Designing a nanobody against an Hpt domain

How does a binder hold a surface where greasy side chains sit among charged ones? This largely helical site mixes leucine, isoleucine and valine with glutamates, a lysine and a histidine, while glycines leave stretches of backbone exposed. A partner has to cover the nonpolar atoms without stranding polar groups away from water.

The target is an Hpt domain-containing protein from Oxalobacteraceae: MNTMIYTHCKPALLLDTVGGDREVFLELAEIFVRESTECLAHLTSAAQAGNIVQMGYQSHSLKGTVGPLGANTLTAMLFAIEEECSRKECVCDKQRLARILTELQQVNREMQHYIAHL

The starting binder is a nanobody (VHH) of 122 residues: EVQLQASGGGFVQPGGSLRLSCAASGSLSRYYVVGWFRQAPGKEREFVSAITMGDEVKSYYADSVKGRFTISRDNSKNTVYLQMNSLRAEDTATYYCAPLFGGGFSPGYDYWGQGTQVTVSS

The predicted pose of the binder on its target:
């Protein structure tokens, strides 16, 4: 009846990965929210500095962090940046970074909602 | 993409000990969380333990192994370990290691590798 529709990620995938262990799930989810936010900040700084190597590294890391949660839209955005950086063709302006930030905020909101409604 | 390979399995008696190793083919990012999983024949793969690879070390355990198994890591060797003590017959399984975060993890099983067999029997 009151099942929240999760459209930006699928938090249940992480719970399934840990075998339904709620305590382990909560600890990993906390790590996810903290580390994804920090990783995006590092990606932003790398983009502002034009540091293509760091942009690729941070995009790869954030992709690997959000992928296990089924964040498919965000994963696709990060994959595109990673691929462009591997070809030294990456253009990640403020508009592109803002779209990534907005999507991560939605993923984190859904994660926090899922945590609150265990 | 970093490849993880589990090793160190074997045959032991109940109450015995084994130490498994999970070696990475390259440097692990501090954003990685590495997990141990196991699968017995005819059963679903289940979570065993996980460890963070960043500066602050945090370890997590499934209830079935708490107090008996210890996960650790040596970042200089790009290796994660699972020390298994007080082994029981129900610990018999193929053990796998895989990244949970930071390693390009996807929901599929295709990159789990061959794993390492642990057999606990009288």
């Amino acid at each position: 009846m009151n099942t929240m529709i999760y459209t930006h990620c699928k938090p249940a995938l992480l719970l399934d990965t840990v075998g339904g262990d709620r305590e382990v799930f909560l600890e990993l989810a906390e790590i996810f929210v903290r580390e994804s936010t920090e990783c995006l900040a590092h990606l932003t700084s790398a983009a502002q500095a034009g540091n293509i190597v760091q942009m690729g590294y941070q995009s790869h890391s954030l992709k690997g962090t959000v992928g296990p949660l089924g964040a498919n839209t965000l994963t696709a955005m990060l994959f595109a940046i990673e691929e462009e950086c591997s070809r030294k063709e990456c253009v990640c302006d403020k508009q592109r970074l803002a779209r990534i930030l907005t999507e991560l905020q939605q993923v984190n909101r859904e994660m926090q909602h899922y945590i609150a409604h265990l | 993409e970093v490849q993880l390979q589990a090793s160190g399995g074997g045959f032991v008696q109940p109450g015995g000990s084994l130490r498994l190793s999970c070696a990475a083919s390259g440097s692990l990012s501090r954003y990685y969380v590495v997990g141990w999983f196991r699968q017995a024949p005819g059963k679903e793969r289940e979570f065993v333990s996980a460890i963070t690879m960043g500066d602050e070390v945090k370890s997590y355990y499934a209830d079935s192994v708490k107090g008996r198994f210890t996960i650790s890591r040596d970042n200089s060797k790009n290796t994660v370990y699972l020390q298994m003590n007080s082994l029981r017959a129900e610990d018999t399984a193929t053990y796998y290691c895989a990244p949970l975060f930071g390693g390009g993890f996807s929901p599929g099983y295709d990159y789990w590798g061959q794993g390492t067999q642990v057999t606990v029997s009288s």

All structures and binding effects here are computed predictions, with no experimental measurement behind them. Numbering is sequential along each chain and follows no antibody scheme.

At the start, the binder's framework residues Phe37, Phe47 and Tyr60 rest on the target's Thr17-to-Ile31 region. Of its binding loops, CDR1 reaches target Glu35, Glu38, His42 and Tyr57, and CDR3 meets Leu14 and Leu28. Each trial alters the best design so far, which is initially this one.

Trial 1. If S29F in CDR1 were the only change, would predicted binding stay the same? Result: No, it would decrease. The binder's Ser29 hydrogen-bonds to target Tyr57, whereas the variant has no reliable pose. Phenylalanine removes the hydroxyl and adds bulk, and either could be responsible.

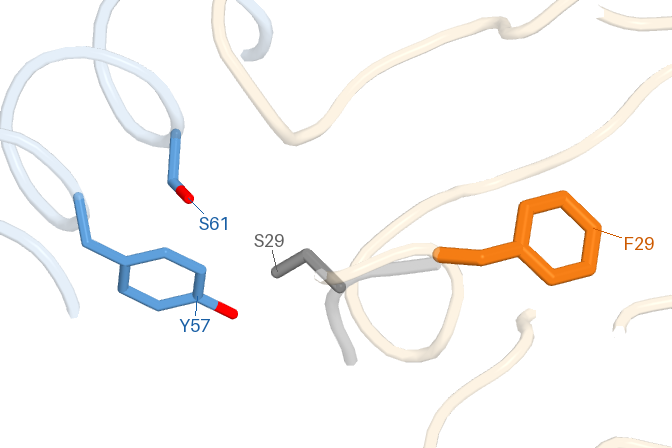
S29F laid onto the earlier pose near target Tyr57 and Ser61, with the old side chain gray, the new one orange and target residues blue. Here and below, any dashes link polar atoms that lie close in one sampled model; a bond that most other predictions lack is treated as absent in the text.

Trial 2. Does the variant with R30N in CDR1 and G102N in CDR3 lose predicted affinity? Result: Yes, affinity is lost. The binder's Arg30 forms a salt bridge with target Glu38, and its Gly102 grazes Ser61, Gly64 and Thr65. With both asparagines, the binder cannot be placed with confidence. Lost charge and added crowding are both plausible causes.

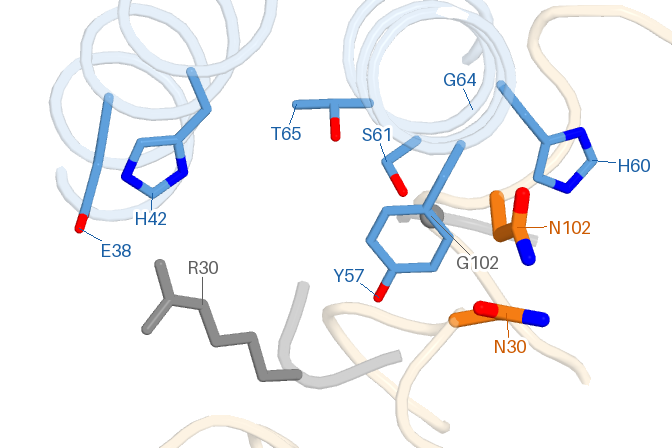
R30N and G102N laid onto the earlier pose, near target Glu38, Ser61, Gly64 and Thr65.

Trial 3. Would R30Q with G103S in CDR3 be preferred for engaging the target? Result: No, neither design is predicted to bind better. Gln30 gives up the salt bridge to target Glu38. Ser103, unlike the glycine it replaces, engages the target, bonding to His60 through backbone and resting on Ser61. The binder's Tyr32 also takes over from Tyr31 against target Glu35 and reaches Ser61 and Thr65. Gains may offset losses, and the starting design stays.

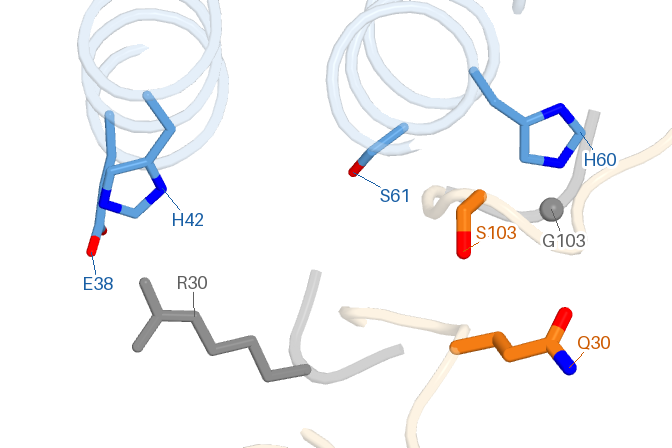
R30Q and G103S with target Glu38, His42, His60 and Ser61.

Trial 4. Do Y32F in CDR1 and D110P in CDR3 weaken or strengthen the modelled grip? Result: They strengthen it, and both are carried forward. The binder's Tyr32 has no consistent contact, but its Phe32 lies against target Glu35, Cys39 and Thr65. Without the hydroxyl, the ring may be easier to bury. Binder Val33 gains target Leu28 and Ile31, Arg30 trades Glu38 for a hydrogen bond to His60, and Tyr31 leaves Glu35. Position 110 makes no lasting contact either way, though proline could help by shaping the loop, so the credit cannot be divided.

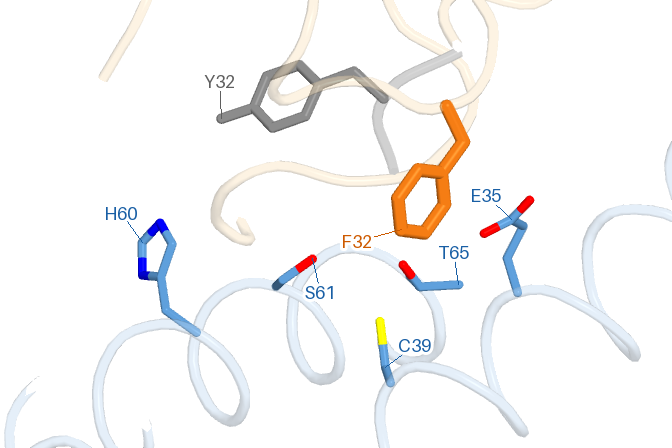
Y32F with target Glu35, Cys39 and Thr65.

Trial 5. Is predicted binding lower or higher after G102F and Y109F, both in CDR3? Result: Lower. The binder's Gly102 has a backbone hydrogen bond to target Thr65, while Phe102 only brushes Gly64, and Arg30 loses its bond to His60. Neither residue at 109 holds the target. The new ring at 102 may keep the loop off the helix, although this pair does not isolate it.

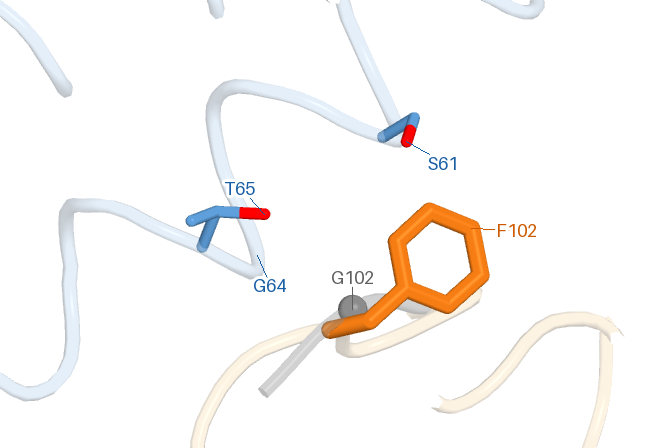
G102F with target Ser61, Gly64 and Thr65.

Trial 6. With F101L in CDR3 as the only difference, would computed binding be unchanged? Result: No, it would increase, and Leu101 is kept. The binder's Phe101 contacts target Leu14, Leu28 and Phe32. Leucine retains the last two and exchanges Leu14 for Ile31 and Thr65. A smaller, flexible hydrophobic side chain seems to fit this patch better than a flat ring. The gain comes even though binder Arg30 loses its bond to His60 and binder Tyr60 leaves Leu28.

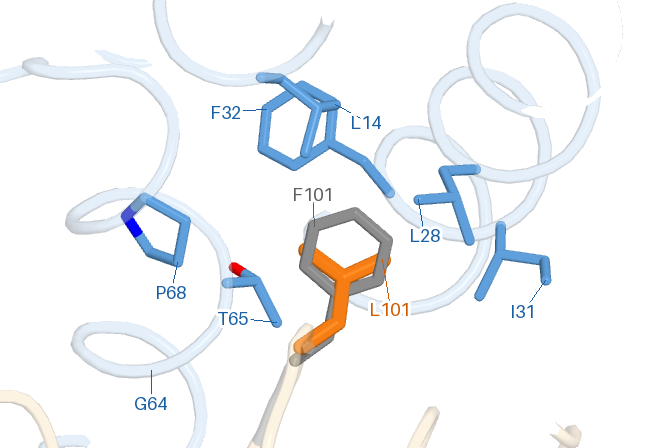
F101L among target Leu14, Leu28, Ile31, Phe32 and Thr65.

Trial 7. Does the G102A variant lose predicted affinity? Result: Yes, by a large margin. The binder's Gly102 now bonds backbone to backbone with target Gly64, whereas Ala102 merely grazes Pro68. The pose moves, pulling binder Phe32 from Cys39 and Thr65, and binder Val33 from Ile31. Since one methyl group is enough to do this, the position probably needs either glycine's small size or the backbone angles it allows.

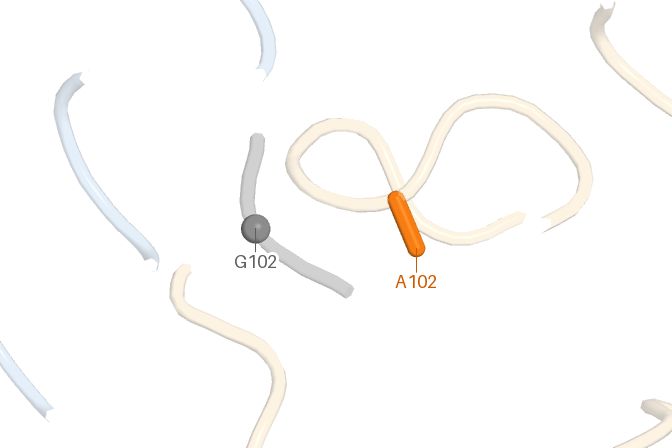
G102A with the old binder laid onto the new pose, and no target residue close enough to draw.

Trial 8. Would F32K with V33Y, both in CDR1, be favored over the best design so far? Result: No, the existing design is predicted to bind far better. The binder's Phe32 covers target Glu35, Cys39 and Thr65, and its Val33 covers Leu28 and Ile31. The variant finds no dependable pose. Lysine might seem a match for Glu35, but it replaces a packed ring with a charge, while tyrosine may overfill valine's space. Either could disrupt the fit.

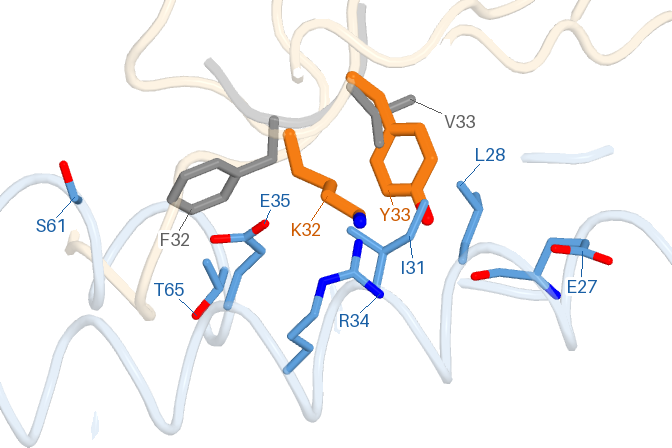
F32K and V33Y laid onto the earlier pose, near target Leu28, Ile31, Glu35 and Thr65.

Trial 9. Does P107G in CDR3 loosen or tighten the predicted grip? Result: Neither, it is essentially unchanged. Binder position 107 has no persistent target contact as proline or glycine, and proline's stiffness appears to matter little here. With nothing gained, Pro107 stays.

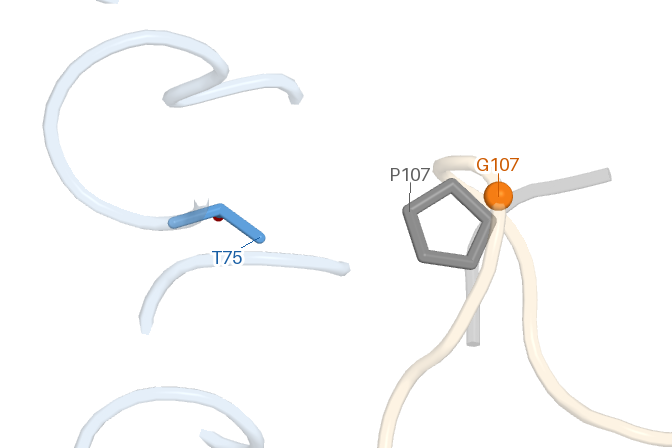
P107G near target Thr75.

Trial 10. Is modelled binding lower or higher after G103V? Result: Lower. The binder's Gly103 skims target His60, Ser61 and Gly64. Valine packs against His60, but its neighbors pay: binder Gly104 loses a backbone hydrogen bond to His60, and Phe105 leaves Lys63 and Gly67. A branched side chain probably displaces the loop in a way that the smaller serine of trial 3 need not.

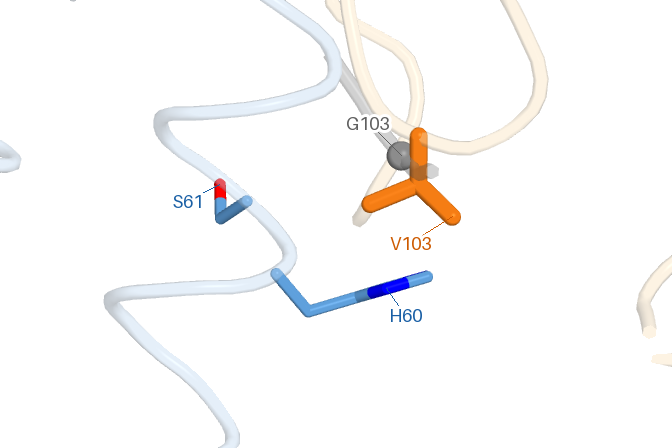
G103V with target His60 and Ser61.

Trial 11. If T52Q in CDR2 and G103M were the only differences, would predicted binding hold level? Result: No, it would fall. The binder's Gln52 rests on target Ile31, which threonine only grazes, and Met103 spreads over Tyr57, His60 and Ser61. Yet binder Gly104 again loses its bond to His60, and Phe105 loses Lys63. The resemblance to valine suggests that extra packing at 103 does not repay a disturbed loop, though Gln52 may contribute.

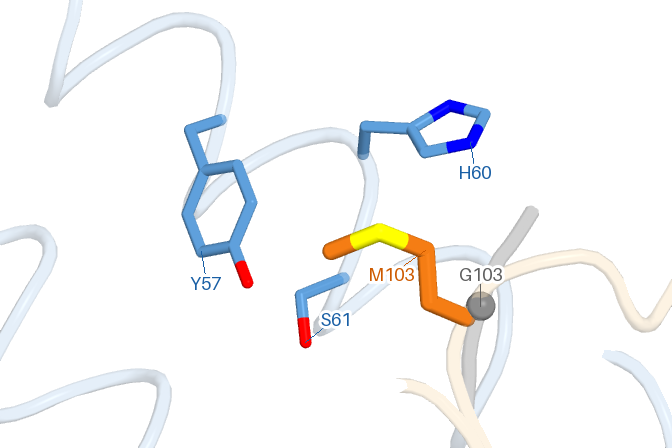
G103M with target Tyr57, His60 and Ser61.

Trial 12. Do R30M and the CDR2 substitution K58Y cost predicted affinity? Result: Yes, affinity drops. The binder's Arg30 lies on target Tyr57, while Met30 lies on His60 instead. Binder Lys58 has a salt bridge to Glu27, and tyrosine supplies no stable contact in its place. Binder Tyr109 gains Pro68, but binder Phe32 loses Thr65. Removing positive charges beside a partly acidic site may explain the decline.

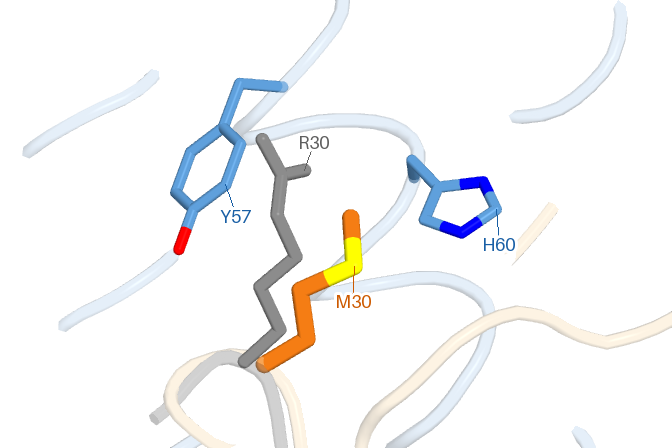
R30M with target Tyr57 and His60.

Trial 13. Would F105L in CDR3 be the preferred partner for the target? Result: No, the best design so far is predicted to bind better. The binder's Phe105 lies across target Lys63, Gly67 and Pro68, with a backbone hydrogen bond to Lys63. Leucine just brushes Gly64. A broad ring probably suits the flat surface that glycine leaves on a helix, so the exchange that helps at 101 does not transfer here.

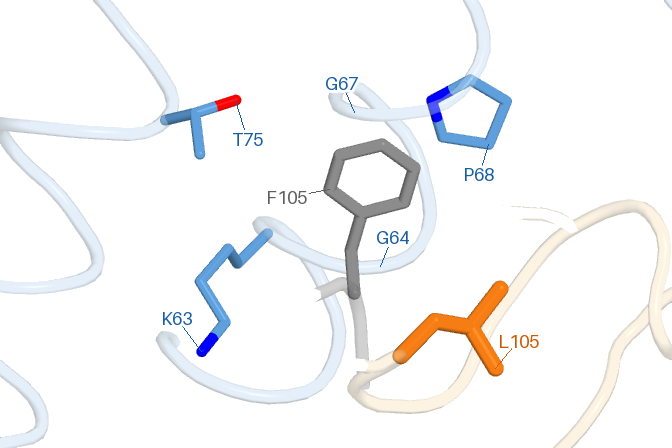
F105L with target Lys63, Gly64, Gly67 and Pro68.

Trial 14. Does L101P weaken or strengthen the computed grip? Result: It weakens it greatly. The binder's Leu101 contacts target Leu28, Ile31, Phe32 and Thr65, while proline meets Leu14, Phe32 and Pro68 in an altered pose. Binder Gly102 loses its bond to Gly64, Arg30 leaves Tyr57, and binder Phe32 leaves Cys39. Proline is hydrophobic, but its short reach and constrained backbone probably unseat the loop.

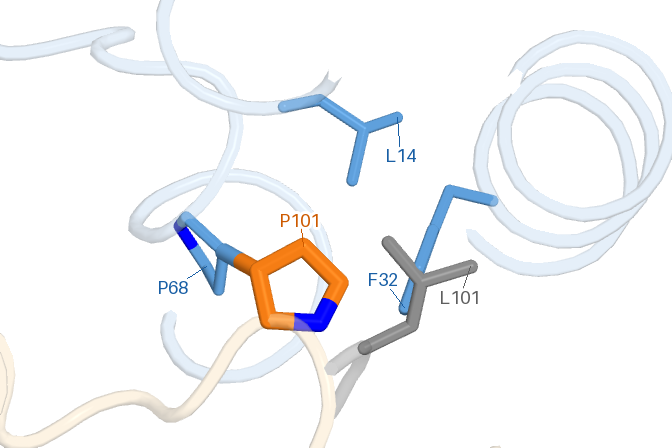
L101P with the old binder laid onto the new pose, near target Leu14, Phe32 and Pro68.

Trial 15. Is predicted binding lower or higher after Y31F in CDR1 and Y109Q? Result: Higher, and both are carried forward. Neither binder position touches the target consistently, before or after. Elsewhere, binder Arg30 gains packing and a hydrogen bond with target His60, and Leu100 settles on Thr17. The effect may run through loop shape, but the contacts do not reveal how, or which substitution matters.

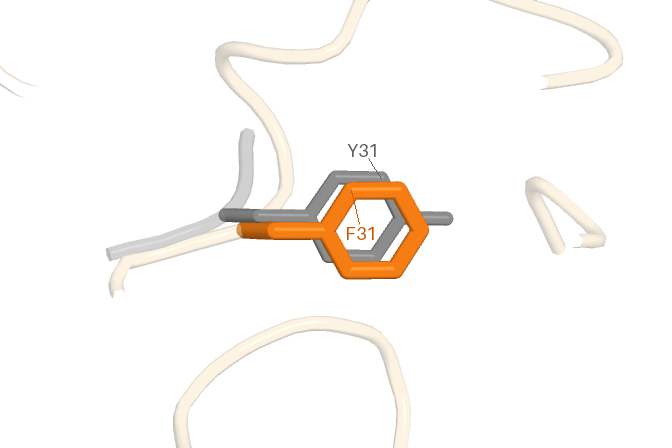
Y31F, with no target residue close enough to draw.

Trial 16. With R30Q and the CDR3 substitution G104N, would modelled binding remain the same? Result: No, it would decrease. The binder's Arg30 packs against and hydrogen-bonds to target Tyr57 and His60, but the shorter glutamine only skims His60. Binder Gly104 bonds through its backbone to His60 and Lys63, which asparagine scarcely reaches. R30Q appears in the neutral trial 3, but arginine now has different partners to lose. Either substitution could account for the drop.

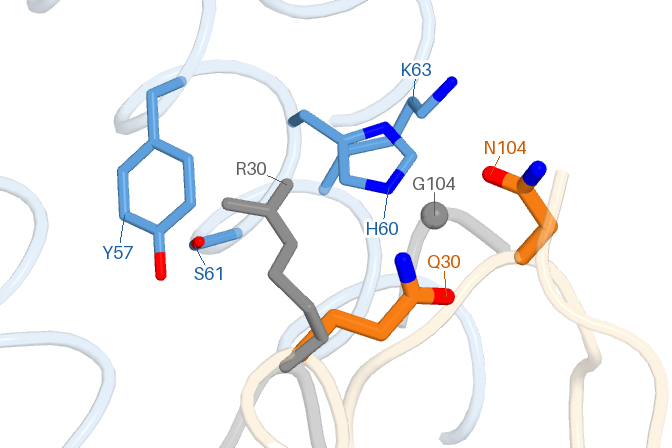
R30Q and G104N with target Tyr57, His60 and Lys63.

Trial 17. Does the variant with R30S and F32Y lose predicted affinity? Result: Yes, it does. The binder's Ser30 keeps none of arginine's hold on target Tyr57 and His60. Binder Tyr32 retains Glu35 and Thr65 and hydrogen-bonds to Ser61, but gives up Cys39. Binder Leu100 also leaves Thr17, and Gly104 loses its bond to Lys63. The new hydrogen bond apparently cannot cover these losses, though the restored hydroxyl cannot be blamed alone.

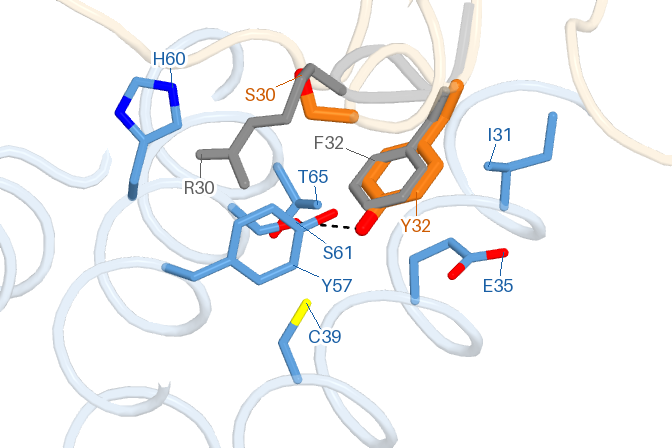
R30S and F32Y with target Glu35, Cys39, Tyr57, His60 and Ser61.

Trial 18. Would L101V with G102T be preferred for engaging the target? Result: No, the best design so far is predicted to bind far better. The binder's Leu101 sits against target Leu28, Ile31, Phe32 and Pro68, whereas valine only grazes Gly64 and Pro68. Thr102 loses glycine's bond to Gly64. As the pose changes, binder Lys58 approaches the like-charged target Arg34, Arg30 loses its bond to His60, Val33 leaves Ile31, and binder Tyr60 trades Val24 for Ile31. Valine may be too short, but given trial 7, replacing Gly102 could suffice.

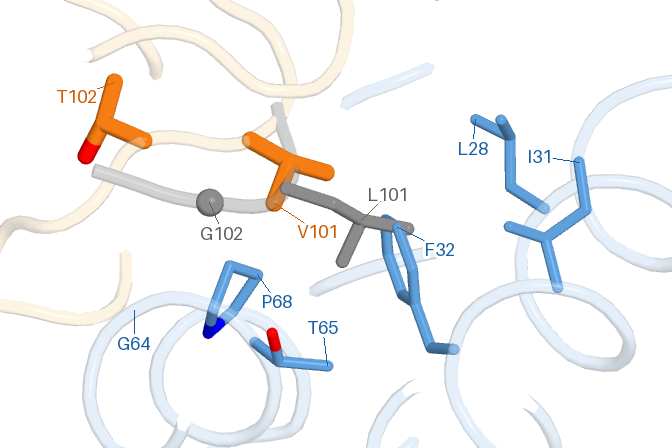
L101V and G102T with target Leu28, Ile31, Phe32, Gly64 and Pro68.

The best design overall comes from trial 15 and carries Y31F, Y32F, F101L, Y109Q and D110P. It is predicted to bind far better than the start, with a confidently modelled interface.

Its sequence is: EVQLQASGGGFVQPGGSLRLSCAASGSLSRFFVVGWFRQAPGKEREFVSAITMGDEVKSYYADSVKGRFTISRDNSKNTVYLQMNSLRAEDTATYYCAPLLGGGFSPGQPYWGQGTQVTVSS

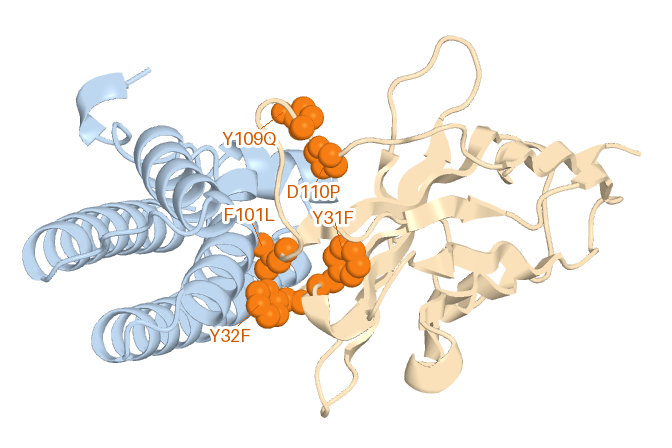
The final complex, with the target pale blue, the binder pale orange and side chains that differ from the start as orange spheres.

What does this target want from a binder? The predictions favor hydrophobic side chains matched to the local shape. Leucine at binder position 101 suits target Leu28, Ile31, Phe32 and Pro68, with Val33 alongside. Phenylalanine at binder position 32 covers Glu35, Cys39 and Thr65, and another at 105 lies over Gly67 and Pro68. Long, polar Arg30 holds target Tyr57 and His60, although it is never substituted alone.

They also favor a glycine-rich CDR3 that brings its backbone close to the target, with Gly102 bonding to Gly64 and Gly104 to His60 and Lys63. Binder Phe37, Phe47, Tyr60 and Leu100 complete the interface over target Thr17, Val18, Val24 and Glu27. These positions go untested, as does binder Asp63, which remains near the like-charged target Asp21.

The predictions argue against any side chain at 102, bulk at 103, proline at 101, leucine at 105 and phenylalanine at 29. A new contact is of doubtful value when it costs neighboring residues their backbone hydrogen bonds.